Client: Which surface of Bacillus subtilis YfhJ does this 72-residue minibinder cover?

The target is MNMYIEKLTNLLLEKNEMISYIQAKTWVELLWSDFEATYAKAGHAYQGEKMTEKIVTQWIENYGGQLHLFQSSRNDVNDYLNQSRGLLH

The starting binder is SSFSSLSSSQKKIMKKALRFYSEALRSLARSIASGEDELAEELGDDADEIVEILEDLADRYEDRADEIESLD

The two are predicted to dock like this:
Amino acid sequence: MNMYIEKLTNLLLEKNEMISYIQAKTWVELLWSDFEATYAKAGHAYQGEKMTEKIVTQWIENYGGQLHLFQSSRNDVNDYLNQSRGLLH
Amino acid sequence: SSFSSLSSSQKKIMKKALRFYSEALRSLARSIASGEDELAEELGDDADEIVEILEDLADRYEDRADEIESLD
Repeated sequence: MNMYIEKLTNLLLEKNEMISYIQAKTWVELLWSDFEATYAKAGHAYQGEKMTEKIVTQWIENYGGQLHLFQSSRNDVNDYLNQSRGLLH
Repeated sequence: SSFSSLSSSQKKIMKKALRFYSEALRSLARSIASGEDELAEELGDDADEIVEILEDLADRYEDRADEIESLD
């Protein structure tokens, strides 16, 4: 499973030189997890994790370069973002 | 899920991140729905459902940001 997360994290780092690996991974994991949970529950349209990869890739391409504007350099902010993966429960 | 244990600085940062995340999701949804994004063509018949998912996530993230703001 983490192959998608690692690939997308590296893609985000290519698009944004102002964020750390941990920051990039946090953003990717948040979107991936929340999209997958919602998409898998939809049933009819679920086409597997490759569709989620396409959506997250496009999100990174469109908005990844702006993420540093909304993050702190502190690791504790990244920890809070990572801990918030369940915000959509 | 409660944000009451966060400091004022952490709440401010988290609210901004959630609102940006929500706006980015809505922008992607609009781009797919309008057909401006190449992904819209690739999605084909699935595009409407993907748009609905993105808008639902955007709503939920904005709701969480509003919840944090109410703790200020």

Consultant: A largely helical face rich in aromatic side chains. Binder helix 1 lies against target W27, W59, Y63 and F70, helix 2 against target M51, I55 and Q58, and helix 3 along target D34, F35, T38 and Y39. All structures and binding outcomes here are computed, not measured. Each step modifies the best design so far, called the parent.

Client: Would F20L+E49N in the binder count as affinity maturation?

Consultant: No, it erodes predicted affinity. In the parent, binder F20 rests on target Q66, L67 and F70, and binder E49 on target A45. The variant has no reliable placement, so contacts cannot show which substitution is responsible.

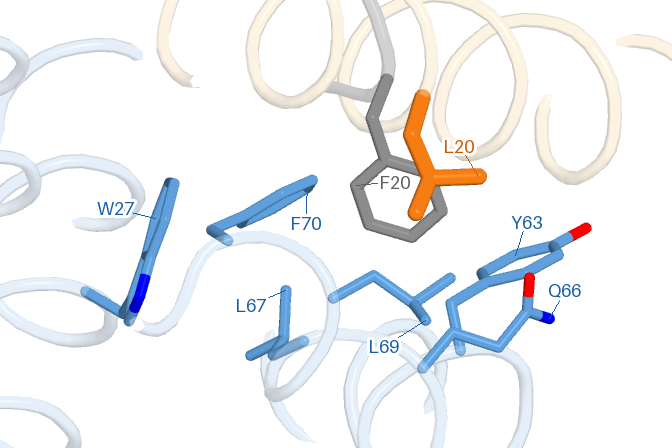
F20L near target Q66, L67 and F70, with the old side chain gray, the new one orange and target residues blue. Only one of the repeated predictions is pictured each time, with dashes for its possible hydrogen bonds; the discussion ignores those that don't recur across predictions.

Client: What's the binding outcome of L39Y+E49V?

Consultant: A predicted reduction. The tyrosine keeps leucine's contact with target Q58 but loses I55, while position 49 trades target A45 for Y39 and H44. A flat ring may fit beside target I55 less well than leucine, though either substitution could be at fault.

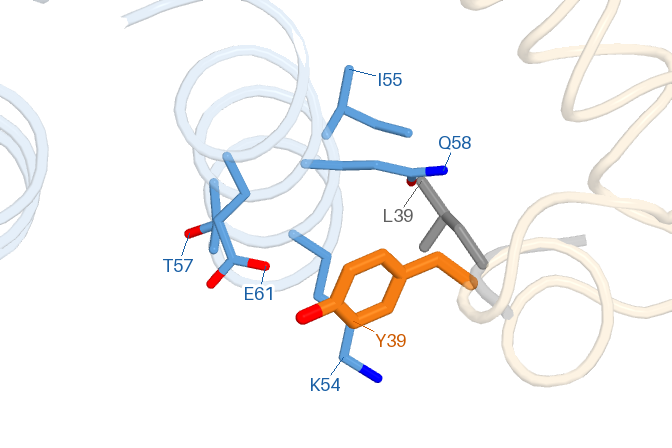
L39Y beside target K54, I55 and Q58.

Client: Would L43N+I53Y strengthen the binder's grip?

Consultant: No, the modelled grip is far weaker, with no dependable pose. Binder L43 normally covers target M51 and I55, and binder I53 meets target F35, T38 and Y39. A polar amide on the first patch and a bulky ring on the second could both be costly.

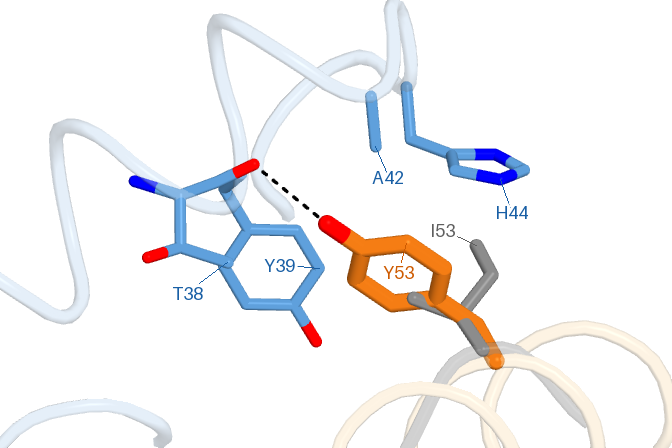
I53Y near target T38, Y39 and H44, with the parent overlaid on the new pose.

Client: Would L18F+R60V likely compromise the hold?

Consultant: Yes, the hold is predicted to suffer, and the placement becomes uncertain. Binder L18 has no steady target contact, whereas R60 makes a hydrogen bond to target T38. Valine's side chain cannot replace that bond, which may contribute.

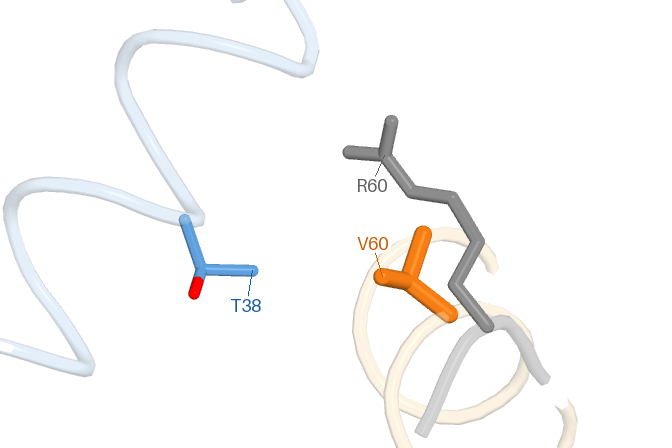
R60V beside target T38.

Client: Any binding benefit from F20M+L54M?

Consultant: None; it is a predicted liability. The binder shifts, with position 20 keeping target F70 but exchanging Q66 and L67 for W59 and Y63. Position 54 leaves target F35 for M51 and I55. Flexible methionines may define the fit less well than the side chains they replace.

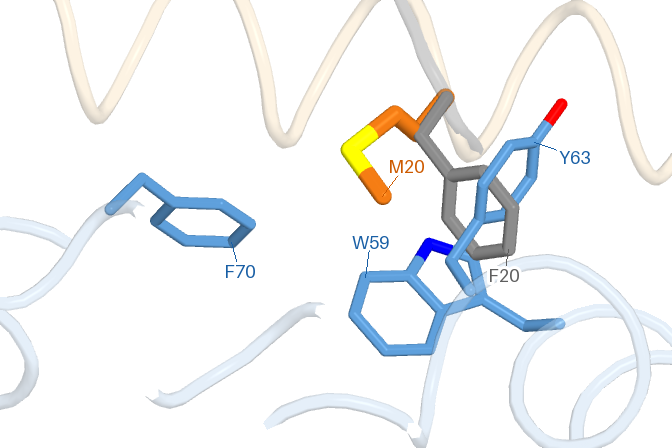
F20M among target W59, Y63 and F70, with the parent overlaid on the new pose.

Client: Say what A24I+I53V does to the interaction.

Consultant: Nothing notable; the computed interaction holds. Position 24 still touches target W59 and Y63, and position 53 still touches target F35, T38 and Y39. Together, these changes in hydrophobic bulk seem tolerated, but the parent stays.

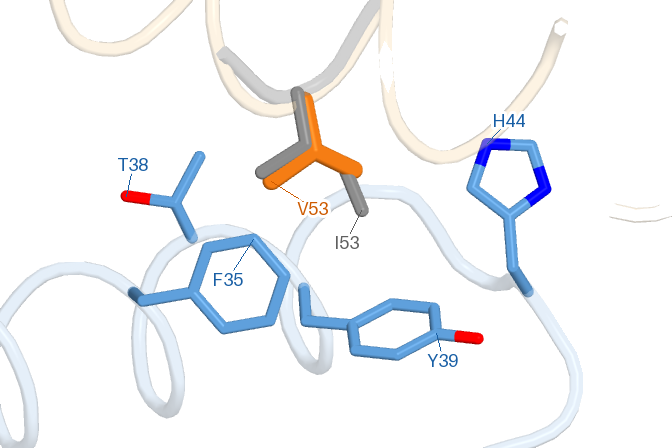
I53V against target F35, T38 and Y39.

Client: Would I13V+I50L mature the affinity?

Consultant: No, predicted affinity slips slightly. In a shifted pose, position 13 goes from grazing the target to resting on its V77 and Y80. Position 50 gives up target F35, Y39 and I55 for M51. Leucine matches isoleucine in size, so branching may matter there.

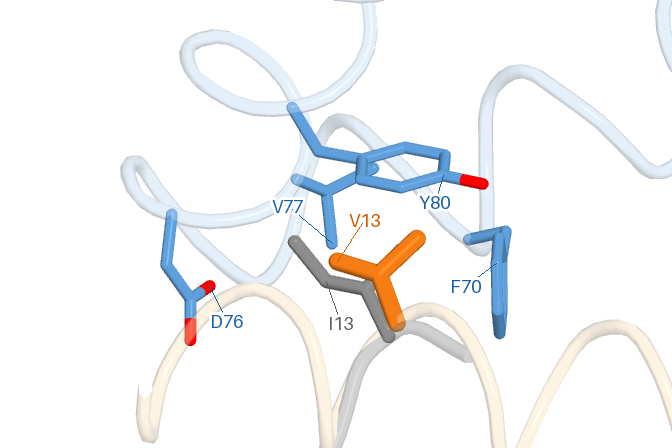
I13V near target V77 and Y80, with the parent overlaid on the new pose.

Client: How does binding come out with M14S+A17Y?

Consultant: No meaningful shift is predicted. Serine loses methionine's packing on target Y80 and only brushes D76. Tyrosine meets target W27 just as alanine does, so the larger ring finds no additional partner.

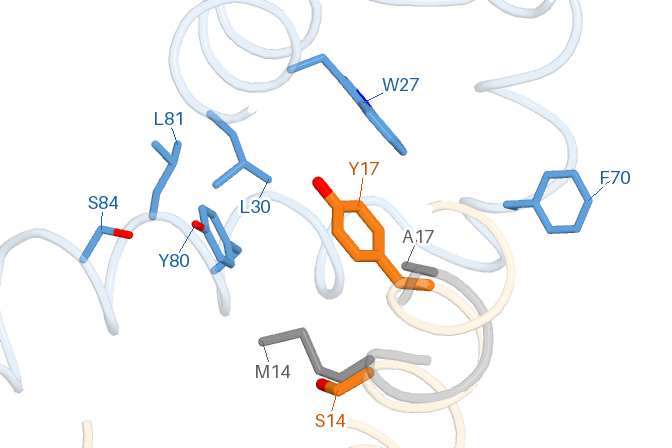
A17Y and M14S near target W27 and Y80.

Client: Would A24I+E49T firm up the grip?

Consultant: Yes, modelled binding strengthens slightly, and this becomes the parent. Isoleucine keeps alanine's partners, target W59 and Y63, and may cover their rings more fully. Threonine loses the contact with target A45 and just grazes Y39. A24I is neutral when paired with I53V, so it cannot take sole credit.

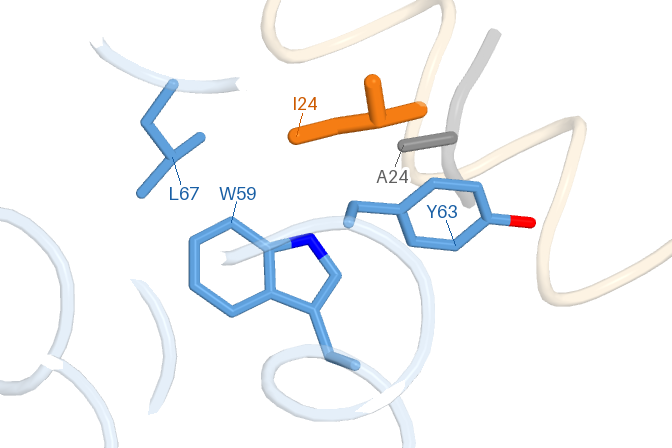
A24I near target W59, Y63 and L67.

Client: Is Q10E+I50V likely to compromise the hold?

Consultant: Unlikely; the predicted hold tightens, and both substitutions carry forward. Glutamate keeps glutamine's packing on target Y80 and adds a hydrogen bond to it. Valine retains target F35, M51 and I55, losing Y39. A carboxylate is a good acceptor for a tyrosine hydroxyl, and valine preserves isoleucine's branching near the backbone, so either could contribute.

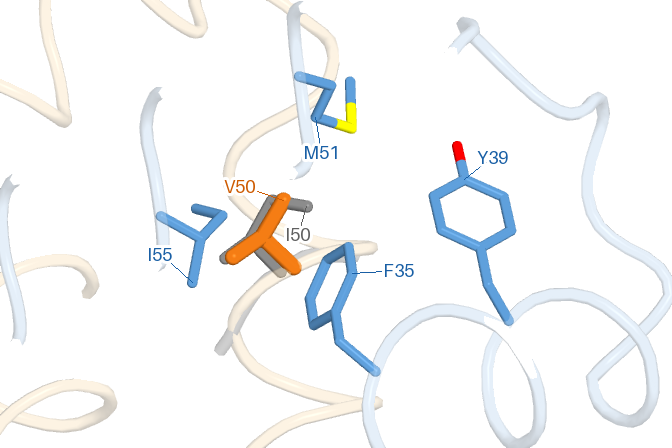
I50V among target F35, Y39, M51 and I55.

Client: Is there any benefit from I53V+Y61R?

Consultant: No predicted benefit, and no harm. Position 53 keeps its partners. At 61, tyrosine's hydrogen bond to target D34 becomes a salt bridge, but the arginine also lies near positively charged target R85. Attraction and repulsion may cancel, and the parent is unchanged.

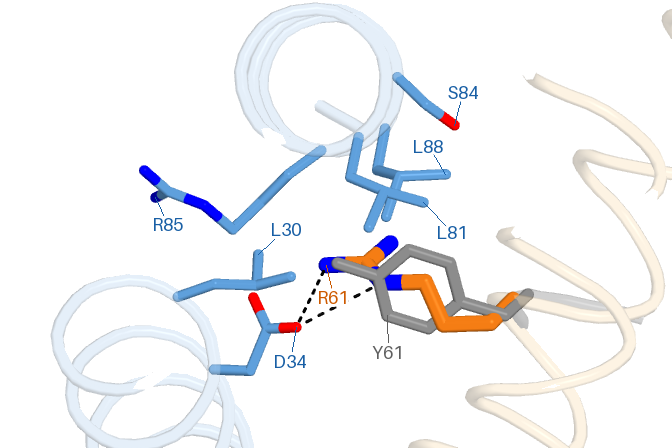
Y61R near target D34, R85 and L88.

Client: What does S27D+I53V do to the interaction?

Consultant: It slightly tightens the modelled interaction, giving a new parent. Aspartate, like serine, touches target Y63 and hydrogen-bonds to it, while valine keeps target F35, T38 and Y39. A charged acceptor might make a better bond, but these unchanged contacts do not explain the gain.

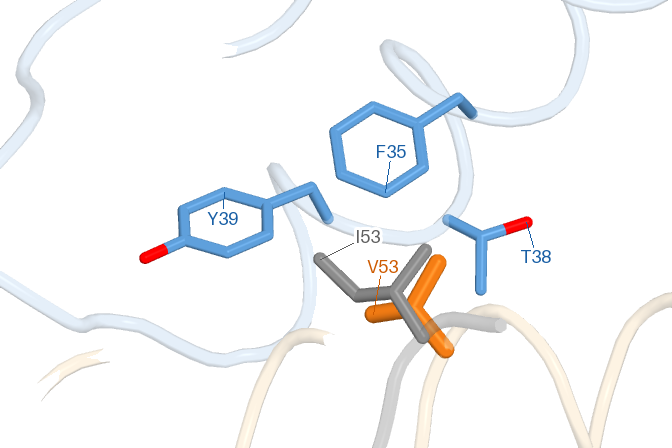
I53V beside target F35, T38 and Y39.

Client: Would L57R+R64S be an affinity-maturing change?

Consultant: No, predicted affinity falls sharply, and no clear binding mode emerges. Binder L57 lies against target D34 and T38, while binder R64 only skims target L88. Losing the leucine's packing seems the likelier cause, even with an acidic partner near the new arginine, but the pair leaves that open.

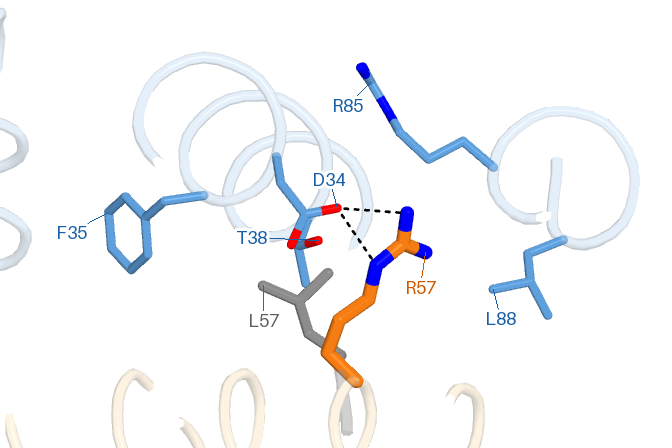
L57R near target D34, F35, T38 and R85.

Client: What's the outcome for I13Q+Y21L?

Consultant: A reduction in computed binding. Glutamine settles against target D76 and Y80, where isoleucine hardly reaches D76. Leucine keeps tyrosine's contacts with target W27 and L30 but loses W59, suggesting that it is too short to span both tryptophans.

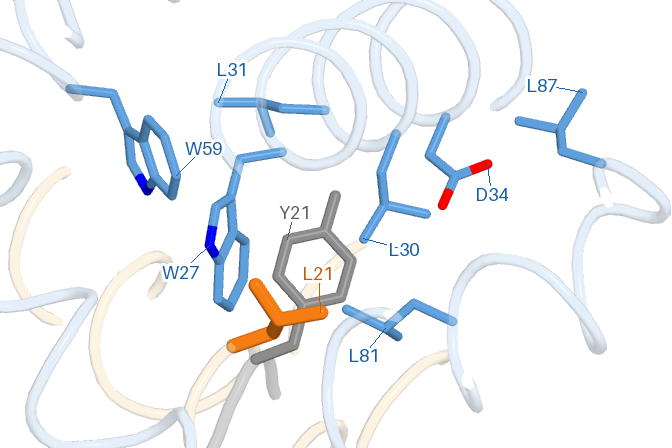
Y21L among target W27, L30 and W59.

Client: Would K16R+A17R make the binder grip harder?

Consultant: No, the expected grip weakens. Position 16 stays on target F70. Binder A17 scarcely meets the target, whereas R17 reaches target W27, Y80, L81 and S84. However, the pose moves, separating binder Y21 from target W59 and binder L43 from target M51. The new contacts apparently do not repay those losses.

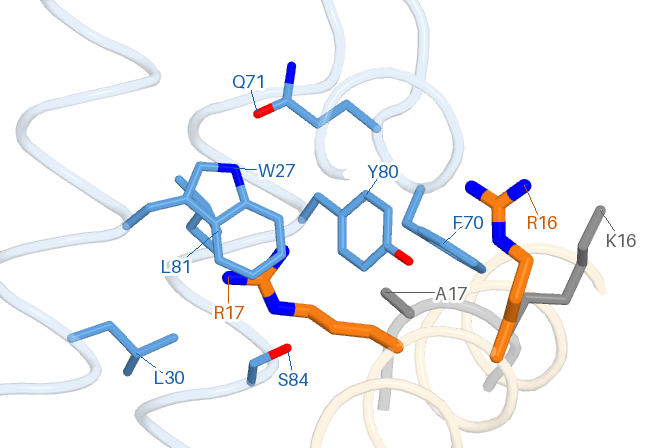
A17R and K16R near target W27, F70, Y80 and S84.

Client: Would I24W+D37T put the hold at risk?

Consultant: Unlikely; the predicted hold stays about level, and the parent remains. Tryptophan keeps target W59 and Y63 and adds Q66, L67 and F70, but binder F20 loses target L67. Threonine drops aspartate's contact with target Q58. The gains and losses may offset each other.

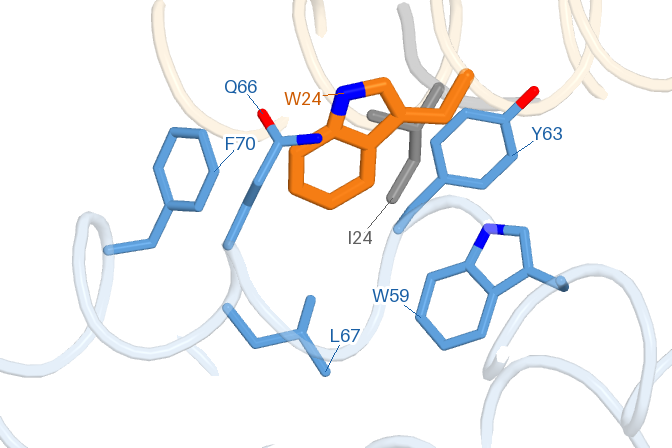
I24W among target W59, Y63, Q66, L67 and F70.

Client: Does binding benefit from L39M+V53R?

Consultant: No, it is a large predicted liability. The binder is displaced, with position 39 leaving target K54, I55 and Q58 for Y46 and M51. Position 53 abandons target F35, T38 and Y39 for K41. A long, charged side chain probably suits that aromatic patch poorly, although methionine may share the blame.

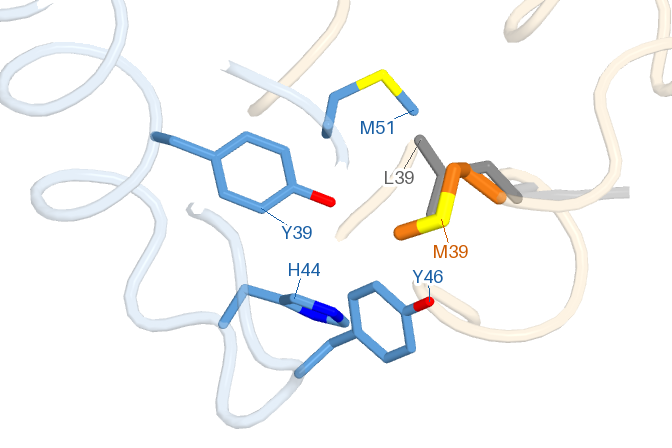
L39M near target Y46 and M51, with the parent overlaid on the new pose.

Client: Tell me what S9T+V53L does to the interaction.

Consultant: It greatly loosens the modelled interaction. Position 9 has no stable target contact before or after. Leucine keeps target T38 but exchanges F35 and Y39 for A42, and in the altered pose binder Y21 loses target W27 and W59. Since isoleucine and valine both fit at 53, shape may matter more than size.

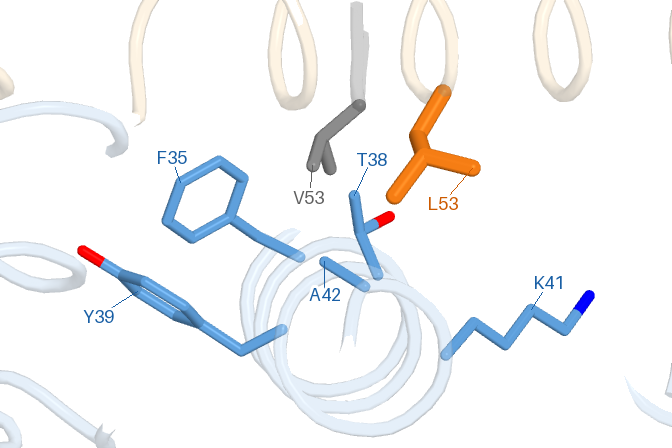
V53L near target F35, T38, Y39 and A42, with the parent overlaid on the new pose.

Client: Would S9Y+V50E count as maturing affinity?

Consultant: No, it severely erodes predicted affinity and leaves the pose unresolved. Binder S9 has no regular partner, but V50 sits on target F35 and I55. Burying a carboxylate there is probably expensive, though an effect of the tyrosine cannot be excluded.

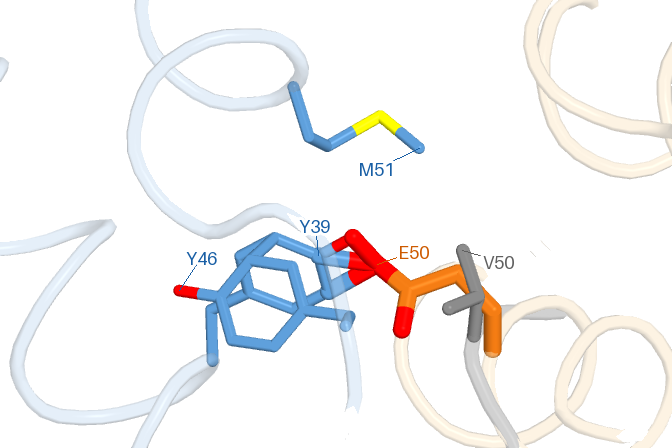
V50E near target Y39, Y46 and M51, with the parent overlaid on the new pose.

Client: Which design comes out best overall?

Consultant: The one carrying Q10E+A24I+S27D+E49T+I50V+I53V. Its predicted binding is far better than the starting binder's, with moderate confidence in the modelled interface.

Its sequence is SSFSSLSSSEKKIMKKALRFYSEILRDLARSIASGEDELAEELGDDADTVVEVLEDLADRYEDRADEIESLD

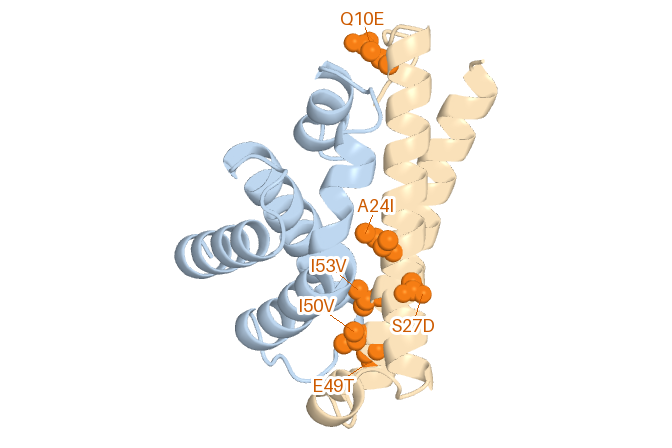
The final complex, with the target pale blue, the binder pale orange and side chains that differ from the start as orange spheres.

Client: So what does this target want from a binder?

Consultant: The predictions favor well-fitted hydrophobic side chains bordered by hydrogen bonds, though paired substitutions make each position's preference an inference. On binder helix 1, that means aromatic F20 and Y21 over target W27, W59, L67 and F70, a hydrophobic residue at 24, and a hydrogen-bond partner at 27 for target Y63. Binder E10 may help, but its bond to target Y80 is not a steady feature of the final model.

On helix 2, they favor binder L39 and L43 around target I55. On helix 3, they favor compact, beta-branched side chains such as valine at 50 and 53 against target F35, with binder L57, R60 and Y61 along target D34 and T38.

They disfavor charge at binder 50, 53 or 57, leucine at 50 or 53, a polar residue at 43, and loss of the rings at 20 or 21. Extra contacts are also best avoided when they pull the binder off the target's aromatic surface.